Side-chain replacements in a nanobody against a sigma-70 region 4 protein

The starting design is a 119-residue nanobody modelled against a mostly helical surface of an RNA polymerase sigma-70 region 4 domain-containing protein from Acetobacterium.

Target sequence: MKTLKHQITQLDGQIFRNTQYRRHYQNRLAQIDGDTEATARRCQNRIDRLTDQIEADQHQVERLQARMIDLIEGLGDRRIQEILTRRYVGNESFETIAAAMHYDLRWVYRLHQQGLRLINPLEAA

Starting nanobody: QVQLQESGGGLVQAGGSLRLSCAASGFTFSSSYMGWYRQAPGKEREFVAWISSLGITLYADSVKGRFTISRDNAKNTVYLQMNSLKPEDTAVYYCARTLGFGPNSVAYWGQGTQVTVSS

Structure prediction before any mutation:
């Protein structure tokens, strides 16, 4: 779980950054009243490359989430399965999870930590 | 060949209920993740509900407490029970087979069924 979470976090940061870069070039392209097709072409090529990278990274995040779902569904405790699914697939805050499951927040944290202890050895295998 | 066939859409008054069904074929339904998405005119397709192969459910905040996703593995069918419908629920509703979570993880889309909620 920790390794998959770290990979997803790195990819999310990369997606965020590249989305901002793409927006910058999209704005520049919309403002180019230029005489040269070469300048517009270079700008569009950067947009296209960033779009391809963002899409590839999004697919990788979703593949890592699918792998996490498979690991979570191998666990034997339904409470832990639901917390981990809501947290890592649904991207819900711990506060949202606690409200939805009618648990106090400290109980959610305990079950989450127990879930990580169960998952981490399976991920390494 | 994968097929997803939605049914149960229609016109309903605000406060009413509808039940959508999605009959699936061409893949191993019992081990698959399934979802419902919707698209209102002029808007992007948005997540509504998701169900894992073990029956764990996730919902968009806008439908929590009103909508229920369920599955029947014996009939290869996923359902969306929609209660307390509002005009803002008006959209085309799509059944989806997913590989994970999010629209980029959708492997196959259904054809969609129109839901119209009148005030």

Numbering runs sequentially along each chain and follows no antibody scheme. The binder's CDR2 lays Trp50, Ile56 and Leu58 across a target patch that includes Ile69, Thr85 and Val89. CDR1 faces target Asp70 and Glu73, CDR3 reaches target Glu62 and Val89, and framework Lys64 pairs with target Glu92. All structures and binding outcomes here are computed predictions, not measurements. Each variant is made from, and compared with, the running best, which is initially the starting design.

1. Binder Ser52, in CDR2, hydrogen-bonds to target Glu73. Is it true that S52I strengthens binding? No, predicted binding gets weaker. The variant has no reliable bound structure to inspect, but isoleucine cannot make the hydroxyl's bond and may crowd the carboxylate with nonpolar bulk.

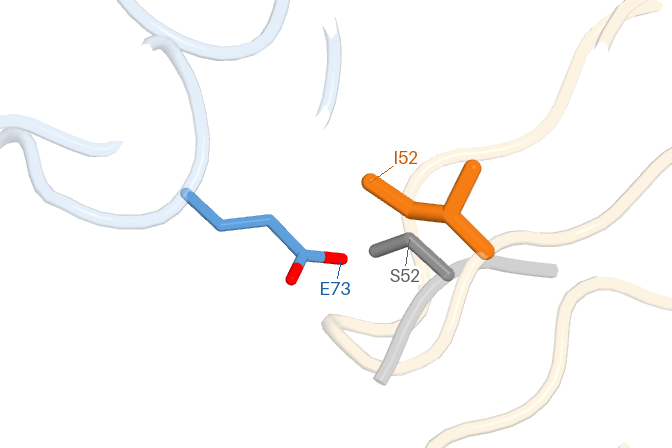
S52I beside target Glu73, with the old side chain gray, the new one orange and target residues blue. Dashes in these pictures mark polar contacts in a single prediction; the text counts only contacts that most of the models share.

2. Binder Leu58, in CDR2, rests against target Arg86, Val89 and Gly90. How would you characterise the outcome of L58T? Modelled binding is impaired, and the binder's placement becomes uncertain. The shorter, more polar threonine probably covers this patch less well.

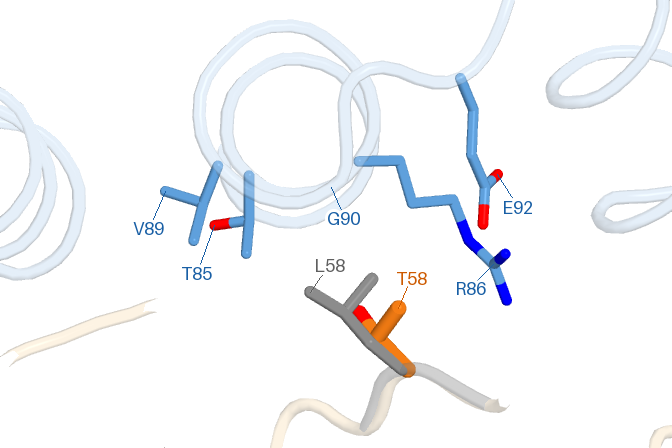
L58T laid onto the earlier design's pose, with target Thr85, Arg86, Val89, Gly90 and Glu92.

3. Binder Tyr33, in CDR1, contacts target Ile69 and Glu73 and hydrogen-bonds to Asp70. With Y33F, would the binder hold on more firmly? No, it is predicted to hold about as firmly as before, so the running best stays. Phenylalanine keeps the packing without the hydrogen bond, suggesting that the hydroxyl adds little.

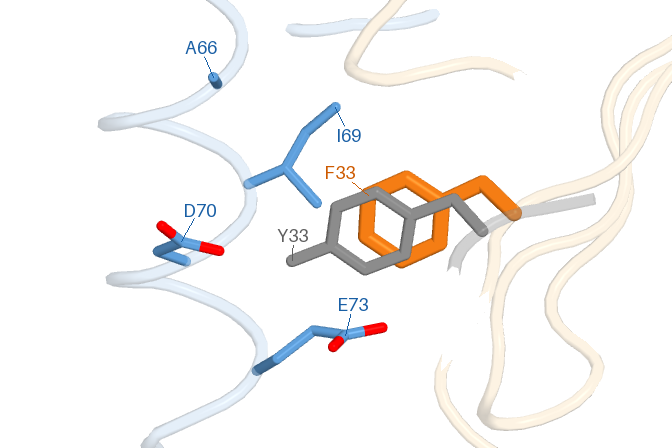
Y33F with target Ala66, Ile69, Asp70 and Glu73.

4. Binder Asn104, in CDR3, lies against target Glu62. Is there any binding penalty from N104D? Yes, a penalty is predicted. No dependable pose emerges, but repulsion between the new carboxylate and Glu62 is a plausible cause.

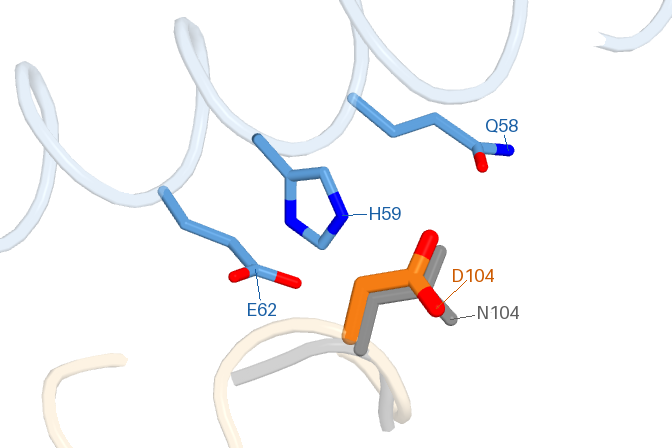
N104D with target Gln58, His59 and Glu62.

5. Binder Gly100, in CDR3, only grazes target Ile69. Is G100S tolerated without loss of affinity? No, computed affinity falls. Serine contacts and hydrogen-bonds to target Gln65, and binder Leu99 now meets target Glu62, but binder Ser105 loses its backbone bond to that glutamate. Glycine may allow a loop shape worth more than the added contacts.

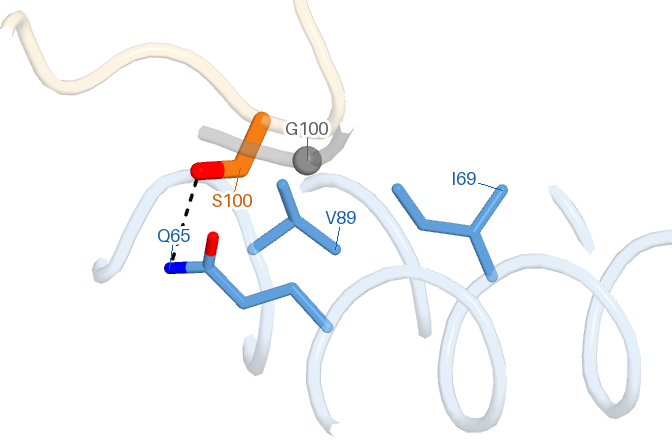
G100S, with the old binder laid onto the new pose, beside target Gln65, Ile69 and Val89.

6. Binder Leu54 in CDR2 touches target Glu73, while in CDR3 Phe101 meets target Val89 and Ser105 contacts target Glu62 with a backbone hydrogen bond. True or false: does L54V/F101Y/S105Y strengthen binding? False; predicted binding gets far weaker, and the complex cannot be modelled with confidence. The tyrosines may crowd CDR3, or valine may pack less well, but no single replacement can be blamed.

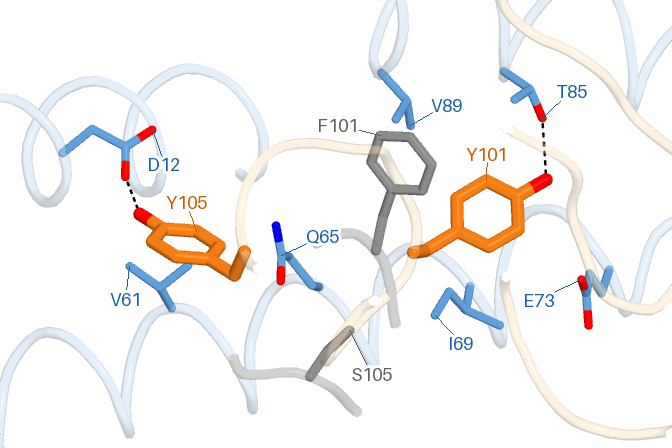
F101Y/S105Y with target residues including Val61, Gln65, Ile69 and Val89.

7. Binder Tyr33 sits against target Ile69 and Glu73, its hydroxyl bonded to Asp70. How would you describe the outcome of Y33R? Predicted binding improves, and this variant becomes the running best. Arginine keeps the Ile69 contact and forms salt bridges with Asp70 and Glu73. Matching their negative charge apparently outweighs the loss of binder Ser52's hydrogen bond to Glu73.

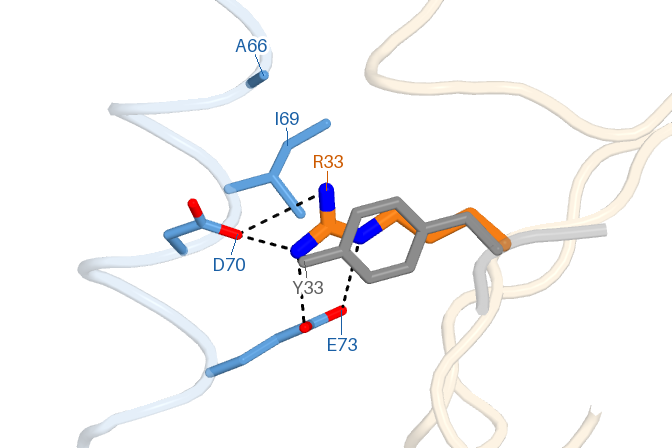
Y33R with target Ala66, Ile69, Asp70 and Glu73.

8. In the running best, binder Leu54 contacts target Glu73 and makes a backbone hydrogen bond to Arg78. Would L54I give a firmer hold? Yes, the modelled hold is firmer, and Ile54 is carried forward. It preserves those interactions and also reaches target Gln81, so its different branching probably fits the surface better.

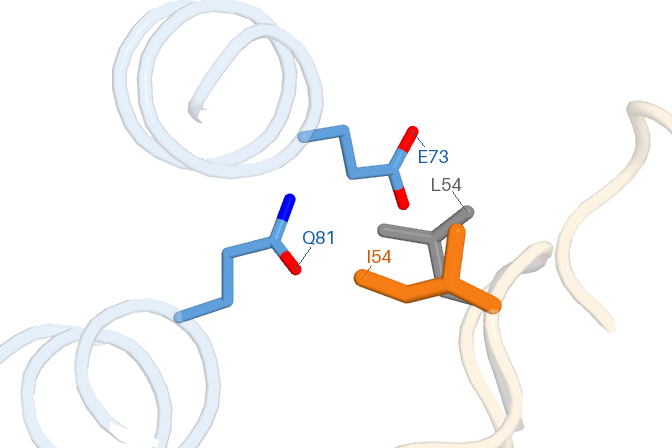
L54I with target Glu73 and Gln81.

9. Binder Phe29 in CDR1 and Val106 in CDR3 make no consistent target contact, and Leu99 in CDR3 just brushes target Ala66. Does F29D/L99S/V106T carry any binding penalty? None; it brings a predicted bonus, and all three replacements join the running best. Ser99 hydrogen-bonds to target Glu62 and Thr106 makes a backbone bond to it, while binder Asn104 loses its contact there. Asp29 still has no steady partner. The bonds around Glu62 are a likely explanation, though no replacement is tested alone.

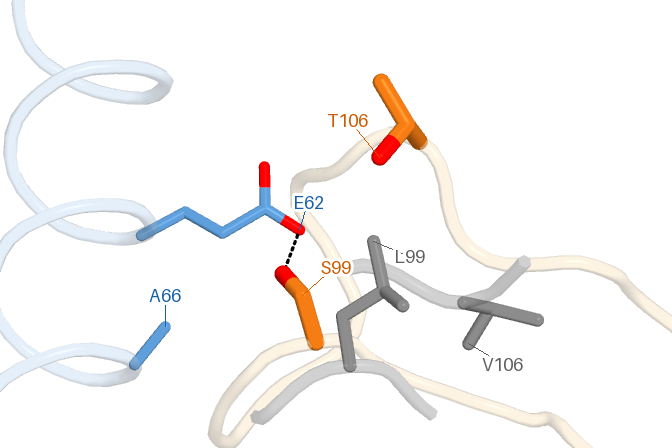
L99S/V106T with target Glu62 and Ala66.

10. Binder Ser53, in CDR2, hydrogen-bonds to target Glu73 through both backbone and side chain. Is S53Y tolerated without loss of affinity? Yes, predicted affinity is about the same, and the running best keeps serine. Tyrosine only skims Glu73, and binder Thr106 loses its backbone bond to target Glu62. The contacts do not explain why these losses cost so little.

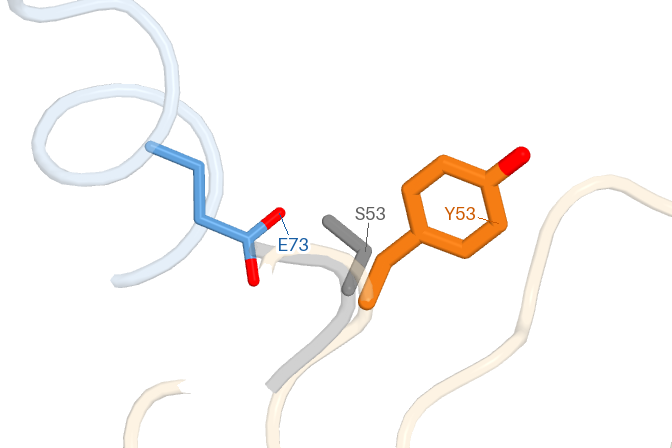
S53Y with target Glu73.

11. Binder Arg33 lies along target Ile69 and forms salt bridges with Asp70 and Glu73. Is it true that R33K strengthens binding? No, computed binding gets weaker. Lysine retains the same partners, although binder Thr106's bond to target Glu62 disappears. That also happens with S53Y at no clear cost, so it is a doubtful explanation. Arginine's broad guanidinium group may span the acidic pair better than lysine's amine.

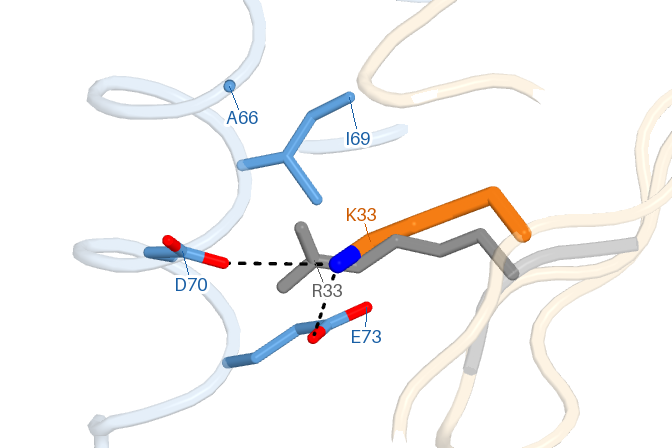
R33K with target Ala66, Ile69, Asp70 and Glu73.

12. Binder Phe101 presses its ring against target Val89. How would you characterise the outcome of F101D? Predicted binding is severely impaired. Aspartate leaves Val89 and makes only glancing contact with target Asp70, and binder Thr106 loses its bond to target Glu62. The likely costs are lost hydrophobic packing and a negative charge near an acidic surface.

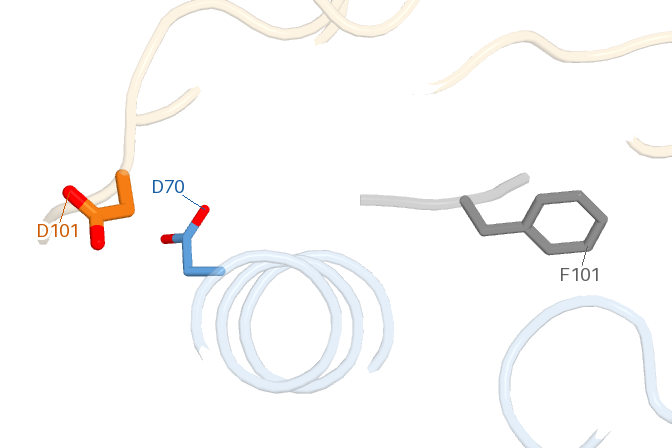
F101D, with the old binder laid onto the new pose, beside target Asp70.

13. Binder Ile54 fits against target Glu73 and Gln81, with a backbone bond to Arg78. With I54W, would the binder hold on more firmly? No, it is expected to hold far less firmly. Tryptophan keeps the Glu73 contact and the backbone bond but leans on Arg78 in place of Gln81. At target Glu62, binder Asn104 regains contact and Thr106 loses its bond. The large ring may disturb how the binder seats.

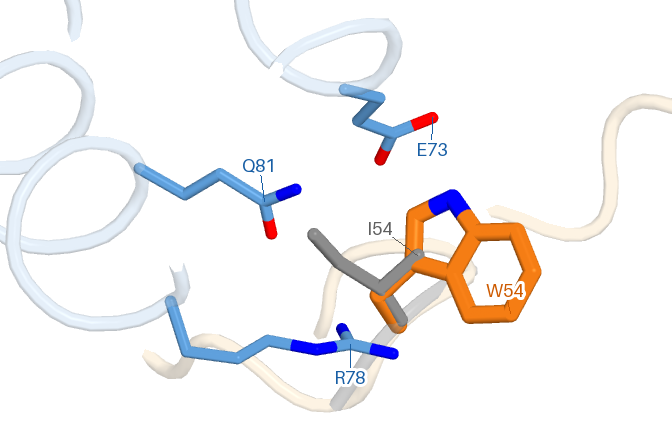
I54W with target Glu73, Arg78 and Gln81.

14. In the binder's CDR2, Trp50 covers target Ile69 and Thr85, Ile54 engages target Glu73, Arg78 and Gln81, and Gly55 scarcely reaches that arginine. Is there any penalty from W50L/I54L/G55T? Yes, a large predicted one, with no trustworthy pose. Leucine has already fared worse than isoleucine at position 54. Removing the tryptophan ring or the glycine's flexibility may add to the cost, but their shares cannot be separated.

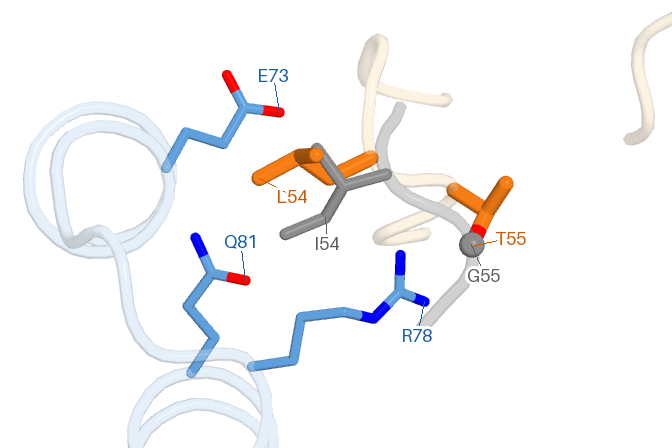
I54L/G55T with target Glu73, Arg78 and Gln81.

15. Binder Arg33 touches target Ile69 and pairs with Asp70 and Glu73, while binder Ser105 and Thr106 hydrogen-bond to target Glu62. Is R33Y/S105A/T106V tolerated without loss of affinity? No, predicted affinity drops sharply. Tyr33 contacts Ile69 and hydrogen-bonds to Glu73 but forms no salt bridges, Ala105 merely brushes target Glu62 and Gln65, and Val106 has no lasting contact. The pose shifts, separating binder Leu58 from target Thr85 and binder Lys64 from target Glu92. The earlier Y33R result suggests that losing arginine contributes, and the lost CDR3 bonds may too.

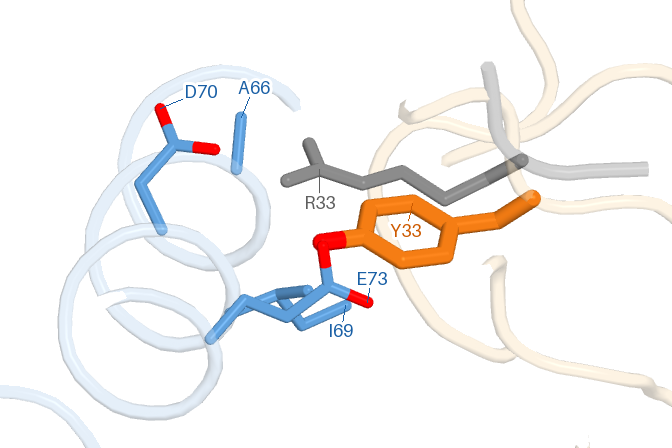
R33Y with target Ala66, Ile69, Asp70 and Glu73.

The overall best is variant 9, which carries F29D/Y33R/L54I/L99S/V106T relative to the start. It is predicted to bind far better than the starting design, and its interface is modelled with confidence.

Final nanobody: QVQLQESGGGLVQAGGSLRLSCAASGFTDSSSRMGWYRQAPGKEREFVAWISSIGITLYADSVKGRFTISRDNAKNTVYLQMNSLKPEDTAVYYCARTSGFGPNSTAYWGQGTQVTVSS

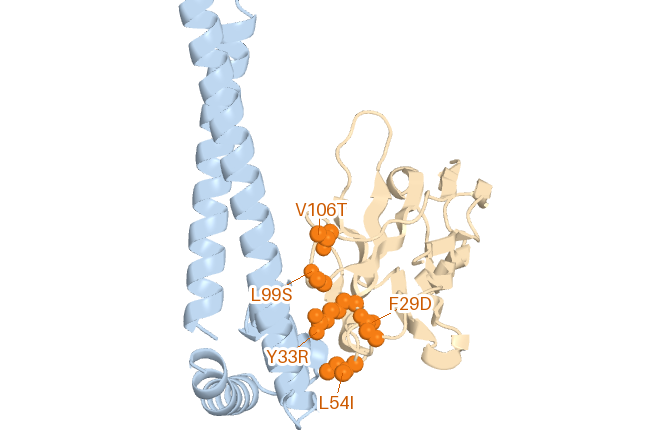
The final complex, with the target pale blue, the binder pale orange and side chains that differ from the start as orange spheres.

The predictions favor a binder that complements this target's acidic residues while covering its nonpolar patch. At binder position 33, facing target Asp70 and Glu73, arginine does better than tyrosine or lysine. At position 54, beside target Glu73 and Gln81, isoleucine does better than leucine and far better than tryptophan. Around target Glu62, the favored CDR3 has small polar residues, Ser99, Ser105 and Thr106, the last bonding through the backbone, although the evidence for these comes only from combined replacements.

The predictions also favor keeping hydrophobic Leu58 and Phe101 against target Val89, and small residues at binder positions 52 and 100. The binder's Trp50 and Ile56 supply further packing and its Lys64 a salt bridge, though none is tested alone. The changes to avoid are negative charge at binder positions 101 and 104, a short polar side chain at 58, and added bulk at 52, 54 or 100.